# Designing a minibinder against a Chloroflexota protein

The target is the pyridoxamine 5'-phosphate oxidase N-terminal domain-containing protein from a Chloroflexota bacterium.

Target sequence: MRSVSEPARAARPAADRLTPELRAYLAGIRWATIATVDPDGAPHEAVIWYGLQDDGLIINSRRTRHWPRNLLRDPRITMAVQDWSDPEHWVGLKGEARLLHEGPQAIADIQALARRYDRDPSRYEGQDRLTFLVEVEQTFEYRG

Starting binder sequence: MDTELRLLLIGLVVLSRNPNGPEELYQKFLRSIADFSGKSEEEVLELARKIDALVDSGRIEVFKF

This is the structural model for those sequences.
Amino acid sequence: MRSVSEPARAARPAADRLTPELRAYLAGIRWATIATVDPDGAPHEAVIWYGLQDDGLIINSRRTRHWPRNLLRDPRITMAVQDWSDPEHWVGLKGEARLLHEGPQAIADIQALARRYDRDPSRYEGQDRLTFLVEVEQTFEYRG
Amino acid sequence: MDTELRLLLIGLVVLSRNPNGPEELYQKFLRSIADFSGKSEEEVLELARKIDALVDSGRIEVFKF
């Protein structure tokens, strides 16, 4: 049963899931909460940074953390992105995370994210990192 | 508990842990989750306590960049 105060949004067609309005929302400096799939099918959740790109969202982690290990095995991901200054407005995203970068490019990616979130990029030098591209399959939006 | 509700509850817990966070924004978010889920605010707070315990134990990874 849908509990959103606005008309339910059906899963959008494959061709254009990120409308200009949704992209404008996601381009803001917001944090995302994600769920990845554990081996037994249960969700494992994390609060992370993300970046918006033309073809989806990028996310990055140390290789050895729980959620990237989950994504390497099962690419399904659910995300909730919300606005701290307007918490009644939030966006849900569902899709699959594809491994995009390893090595020096993954370091460059987390350093760019750190700059985006006003954090010191040098903290990530020398780490073993993975960057995933979240290819969005479904979206919905809630306004209270 | 469905996944979307869990993700929102994690956001509420994160907001509640900010000592400088505005109480008004916390209350707005609590009401938003209650409205979304069809639950009372008290029911949402009960679920949030369970989520808070998972954050506390490290089972939910918060701000591990």

All structures and binding effects described here were computed, not measured.

## Design 1

With the binder replacements S57A and R59E, predicted binding was essentially unchanged. Position 57, in the third helix, made no lasting contact as either serine or alanine. Arg59, in the C-terminal tail, had only grazed the target's His44 and Glu45, which may explain why reversing its charge mattered so little. The starting binder remained the best design so far.

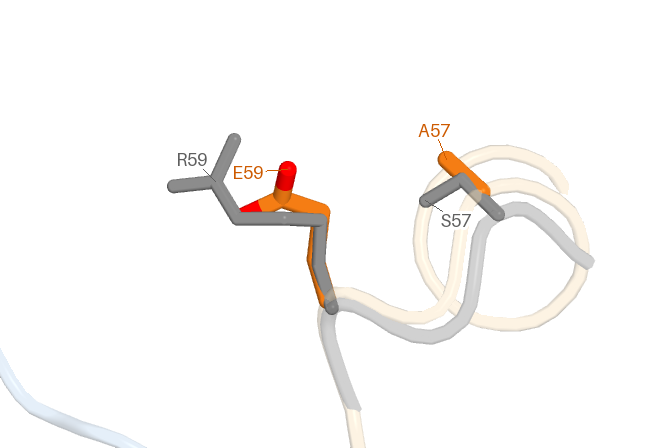
R59E and S57A, with no target residue near enough to draw; close-ups show old side chains in gray, new ones in orange and target residues in blue. In every panel, a dashed line is a polar contact in that particular model; the description keeps to bonds found in a majority of the models.

## Design 2

Four tail replacements, R59K, I60R, K64Y and F65Y, made predicted binding much weaker. The binder could not be placed reliably, so its new contacts were unknown. Previously, its Ile60 had rested against the target's Glu45, and its Phe65 against Ile48, Trp49 and Tyr124. The changes may have disturbed the tail's fit, but none could be singled out, and all were dropped.

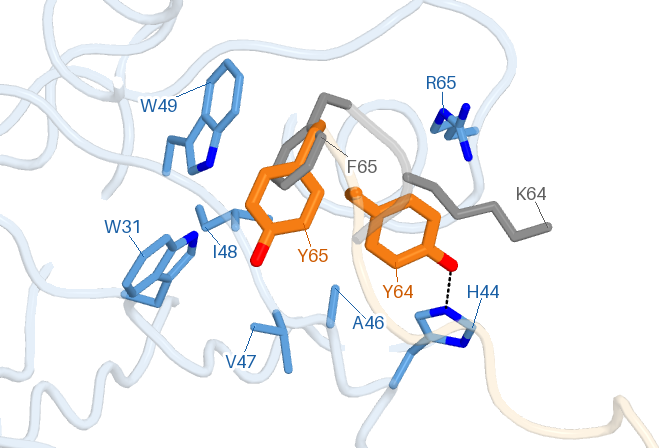
F65Y and K64Y near the target's Trp31, Val47, Ile48, Trp49 and Arg65.

## Design 3

V14E, L15A and D35G weakened predicted binding and were not kept. In the binder's first helix, Glu14 put a charge against the target's nonpolar Val47, while Ala15 still touched Trp84 but offered less surface than leucine. In the second helix, Gly35 gave up aspartate's hydrogen bond to the target's Tyr142. Any of these could have contributed.

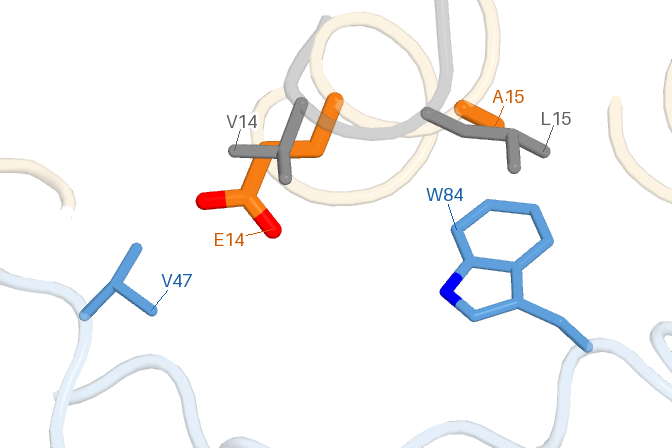
V14E and L15A beside the target's Val47 and Trp84.

## Design 4

Predicted binding also fell with R6E, S32N, R59I and F65Y. The binder's Arg6, in the first helix, had formed a salt bridge with the target's Glu45; Glu6 instead brought like charges together, a plausible cause. The binder's Glu61 also lost its hydrogen bonds to His44 and the Glu45 backbone. Ile59 stayed peripheral, while Asn32 reached the target's Tyr142 and Tyr65 added a hydrogen bond to Trp49. Despite those gains, the set was discarded.

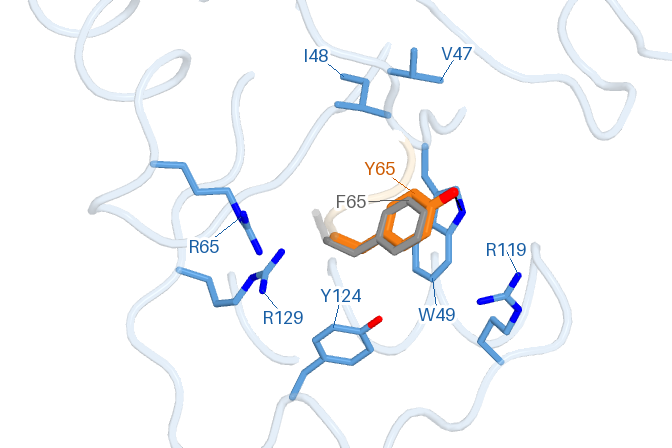
F65Y among target residues including Ile48, Trp49, Arg65, Tyr124 and Arg129.

## Design 5

E4K and F29Y left predicted binding about where it was. Binder position 4, in the first helix, lay against the target's Phe140 with either charge. In the second helix, Tyr29 kept phenylalanine's contact with the target's Pro87 and traded packing against Gln82 for a hydrogen bond to it. The starting binder stayed in place.

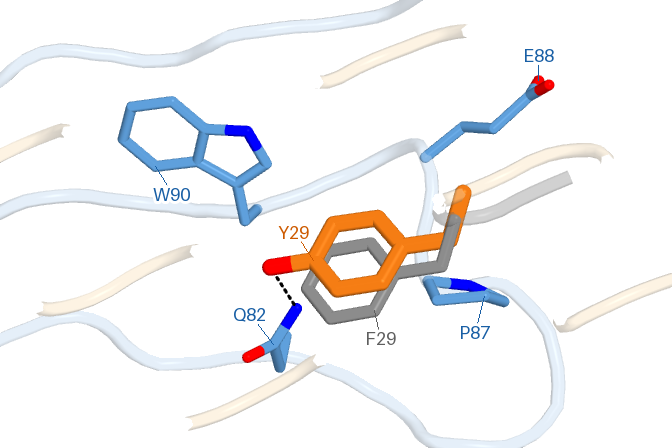
F29Y with the target's Gln82, Pro87, Glu88 and Trp90.

## Design 6

Combining L25R, R59S, E61R and F63L gave far weaker predicted binding, with no dependable placement. In the starting binder, Glu61 had hydrogen-bonded to the target's His44, Phe63 had covered Trp31 and Val47, and both had paired their backbones with the target strand carrying Val47. Reversing one side chain's charge and shrinking the other may have loosened this pairing, though losing Leu25 from beside the target's Ser85 and Pro87 could also have mattered. Nothing was retained.

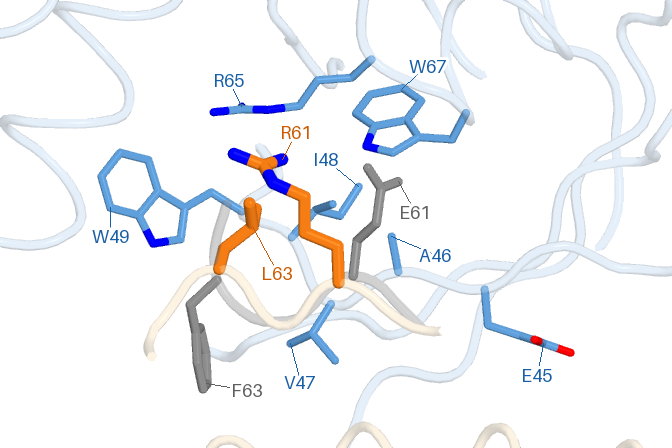
E61R and F63L, laid onto the earlier design's pose, near target residues Glu45 through Trp49, Arg65 and Trp67.

## Design 7

L25K, F29M, F36Y and R59E together strengthened predicted binding. Along the binder's second helix, Lys25 kept leucine's contacts with the target's Ser85 and Pro87 and added a hydrogen bond to the Ser85 backbone. Lysine suits such a spot, since its chain can pack while its tip binds a carbonyl. Met29 still met the target's Gln82 and Pro87, and Tyr36 still met Trp90 and Tyr142.

R59E had been part of the neutral first design, so the helix replacements were the likelier source of the gain. All four were carried into the new best design so far.

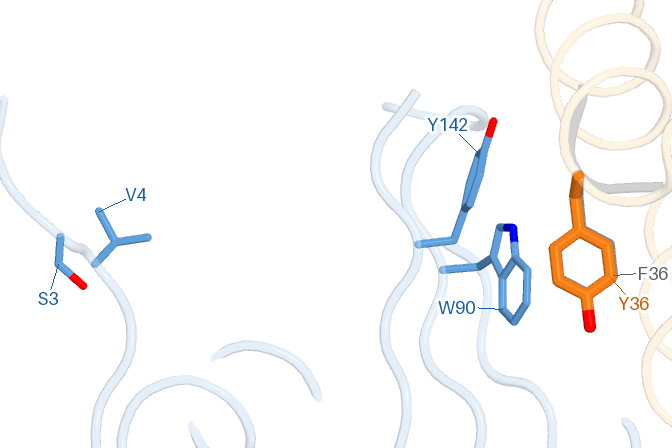
F36Y with the target's Ser3, Val4, Trp90 and Tyr142.

## Design 8

Adding M29A and D35H produced weaker predicted binding. The binder's Ala29 still touched the target's Pro87 but no longer reached Gln82, while position 35 only skimmed Tyr142 before and after. Lost bulk at position 29 seemed the likelier explanation, since phenylalanine, tyrosine and methionine had all spanned that gap. Design 7 remained the best design so far.

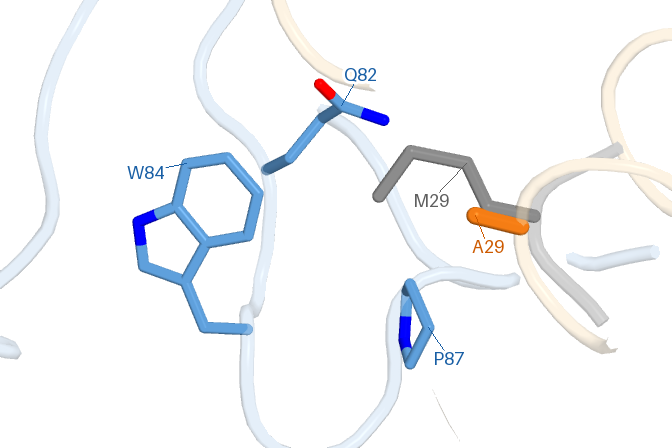
M29A facing the target's Gln82, Trp84 and Pro87.

## Design 9

The conservative replacements R6K, L15I, E59D and K64R made no appreciable difference to predicted binding. The binder's Lys6 preserved the salt bridge to the target's Glu45, and Ile15 touched Gln82 and Asp83 as well as Trp84. Asp59 made no steady contact. Arg64 kept a backbone hydrogen bond to the target's Arg65 but brought positive charges close, perhaps offsetting any gain. None was adopted.

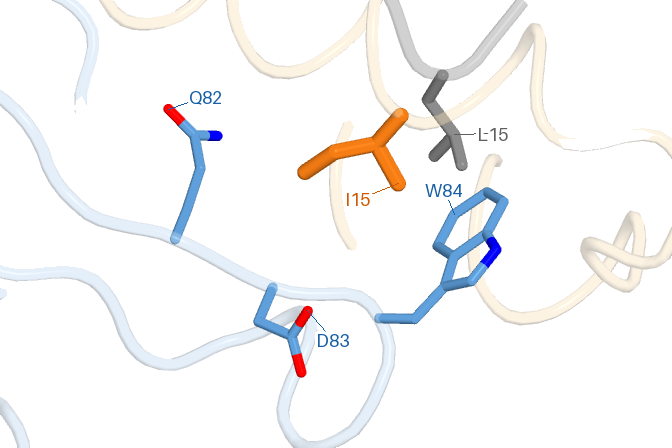
L15I next to the target's Gln82, Asp83 and Trp84.

## Design 10

After T3M, L15W, I60Y and V62I, predicted binding dropped sharply and the binder's position became uncertain. Each replacement enlarged a binder residue already in contact: Thr3 with the target's Thr78, Leu15 with Trp84, Ile60 with Glu45 and Val62 with Val47. Crowding was a possible cause, though no model confirmed it. The set was abandoned.

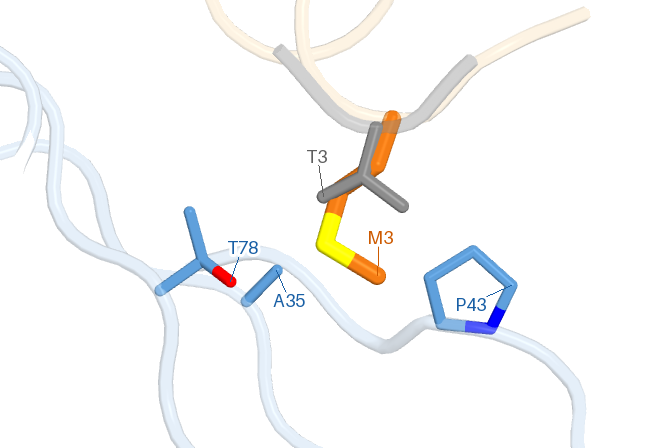
T3M near the target's Ala35, Pro43 and Thr78.

## Design 11

D2I and F65Q yielded stronger predicted binding. Position 2, at the start of the binder's first helix, had no persistent target contact either way. At the tail's end, Phe65 had touched the target's Ile48 and Trp49 and made a backbone hydrogen bond to Arg129; Gln65 lay against Trp49 and Tyr124 instead. Elsewhere, the binder's Leu12 and Val14 settled against the target's Trp84 and Val47, respectively. These shifts did not clearly explain the gain, but both replacements joined the best design so far.

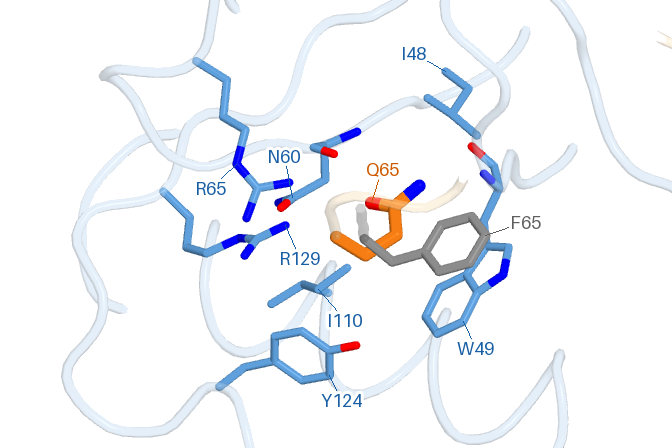
F65Q among target residues including Ile48, Trp49, Tyr124 and Arg129.

## Design 12

With M29Q, Y36W and Q65N, predicted binding was much weaker, and the binder adopted a different pose. Its Met29 had been nestled against the target's Gln82, Asp83, Trp84 and Pro87, whereas Gln29 merely brushed Trp84. Trp36 lost tyrosine's contacts with the target's Trp90 and Tyr142. Asn65 gained hydrogen bonds, including to the target's Trp49 and Asn60 backbones, but these apparently could not make up for the second helix's lost grip. Design 11 was kept.

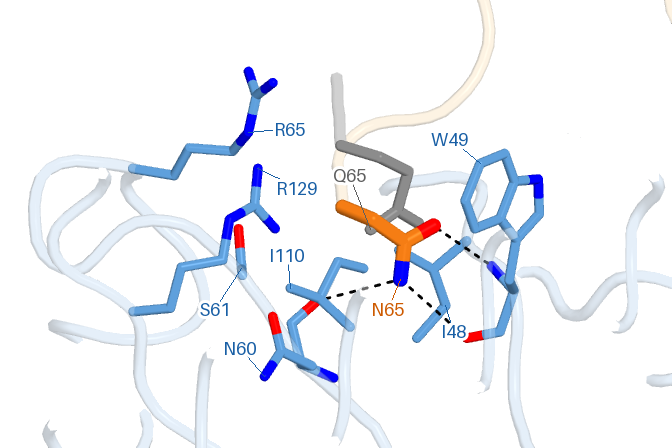
Q65N with target residues including Ile48, Trp49, Asn60, Arg65 and Arg129.

## Design 13

L8A, N20A, V62A and Q65R greatly weakened predicted binding, leaving no trustworthy model of the complex. Alanine trimmed the binder's Leu8 and Val62, which had touched the target's Trp90 and Val47, respectively; Asn20 had been marginal. Arg65 also added positive charge to a tail ending near target arginines. Lost packing or repulsion could have been responsible, and all four were rejected.

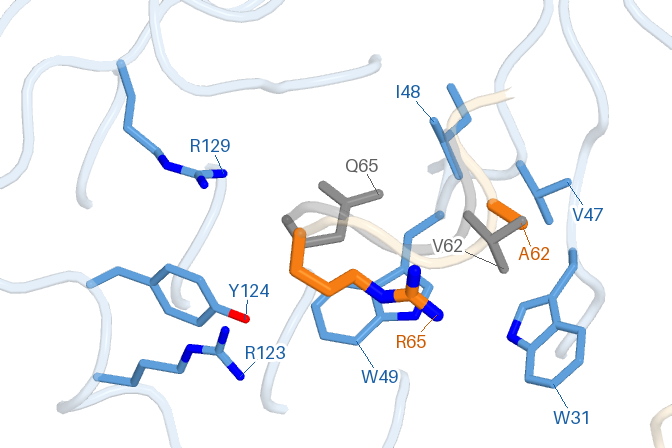
Q65R and V62A near target residues including Val47, Trp49, Arg123 and Arg129.

## Design 14

Predicted binding was again far weaker with R6M, M29N, S32P and Y36F, and no reliable pose emerged. The binder's Met6 could not form arginine's salt bridge to the target's Glu45, and Asn29 was shorter and more polar than methionine. Pro32 put a helix breaker where serine had touched the target's Glu88 and Tyr142. Phe36, which simply restored the starting residue, was less suspect. Design 11 remained the best design so far.

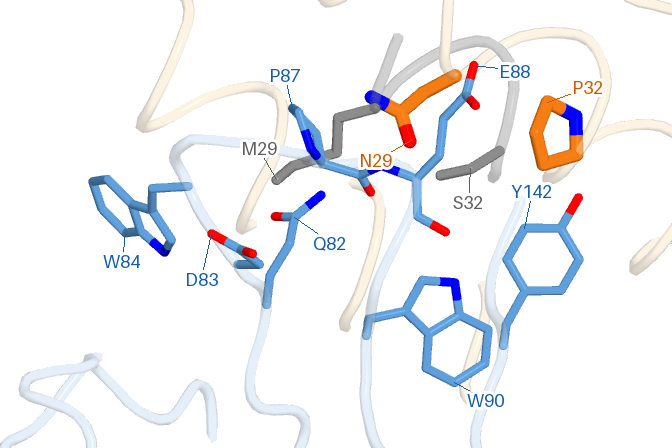
M29N and S32P facing target residues including Gln82, Trp84, Pro87, Glu88 and Tyr142.

## Design 15

Three first-helix replacements, E4W, L7I and L12I, made predicted binding stronger. The binder's Glu4 had touched the target's Phe140 and formed a salt bridge with Lys94. Trp4 gave up that bridge but spread across Thr78, Ala80, Trp90, Gly92, Lys94 and Phe140. Glycine's missing side chain plausibly left room on the target's sheet for the broad ring.

Ile7 kept most of leucine's contacts, including the target's Thr33 and Ala80, while Ile12 lost Trp84. Trp4 was therefore the likeliest contributor, although it was never tested alone. This became the best design so far.

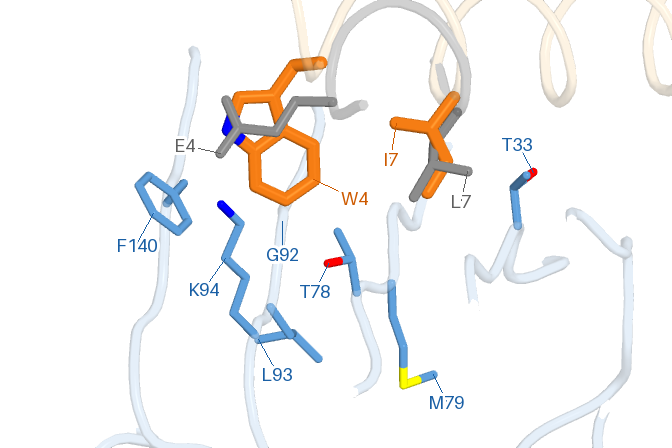
L7I and E4W against target residues including Thr33, Thr78, Gly92, Lys94 and Phe140.

## Design 16

I10M, L15Y, P22S and S32N led to much weaker predicted binding and were set aside. The binder's Met10 kept isoleucine's contacts with the target's Thr33 and Glu45, and loop position 22 had hardly been involved. Leu15 had fitted among the target's Trp31, Gln82, Asp83 and Trp84, but Tyr15 touched only Trp84, suggesting a poor fit for the ring. Asn32 gained hydrogen bonds to the target's Trp90 and Glu88 backbone. The contacts did not fully explain so large a drop.

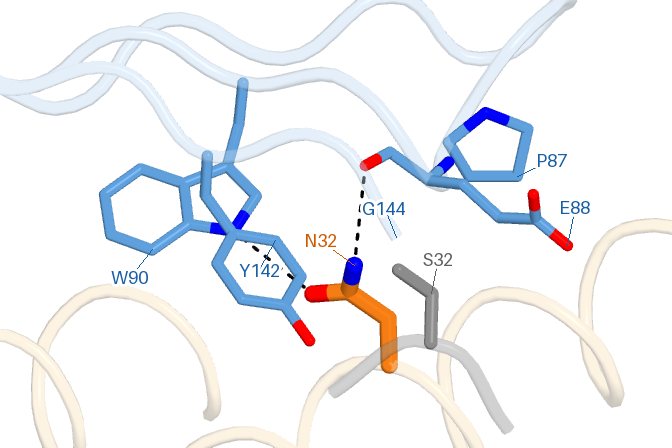
S32N with the target's Pro87, Glu88, Trp90, Tyr142 and Gly144.

## What the predictions favor

Design 15 was the best overall, with a confidently modelled interface and far stronger predicted binding than the start. It combined the replacements from designs 7, 11 and 15.

Final binder sequence: MITWLRILLIGIVVLSRNPNGPEEKYQKMLRSIADYSGKSEEEVLELARKIDALVDSGEIEVFKQ

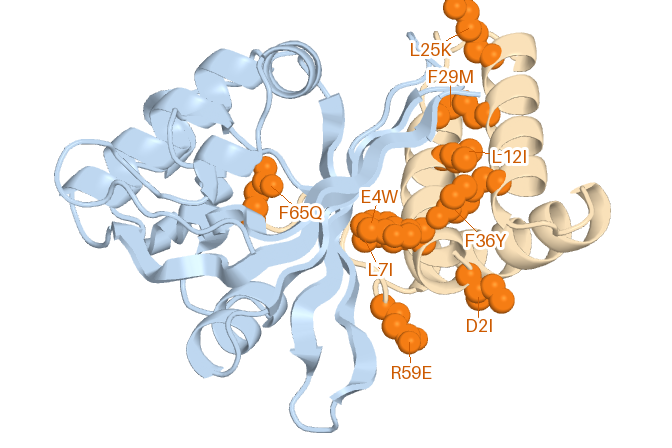
The final complex, with the target in pale blue, the binder in pale orange and side chains that differ from the start as orange spheres.

On the binder's first helix, the predictions favored tryptophan at position 4 over the target's Gly92 and Phe140, a positive charge at 6 for Glu45, and aliphatic side chains at 7, 8, 10, 14 and 15. On the second helix, they favored lysine at 25, a sizeable residue such as methionine at 29 facing the target's Gln82–Pro87 loop, and tyrosine at 36 against Trp90 and Tyr142.

In the binder's tail, Glu61 and Phe63 paired with the target strand around Val47, Ile60 and Val62 were best left alone, and glutamine suited position 65 beside the target's Trp49. Position 59 tolerated either charge.

Because replacements always came in groups, the warnings are inferences. The predictions argued against losing the positive charge at binder position 6, alanine or aromatic rings at 15, short side chains at 29, proline within the second helix, and trading nonpolar packing for extra hydrogen bonds.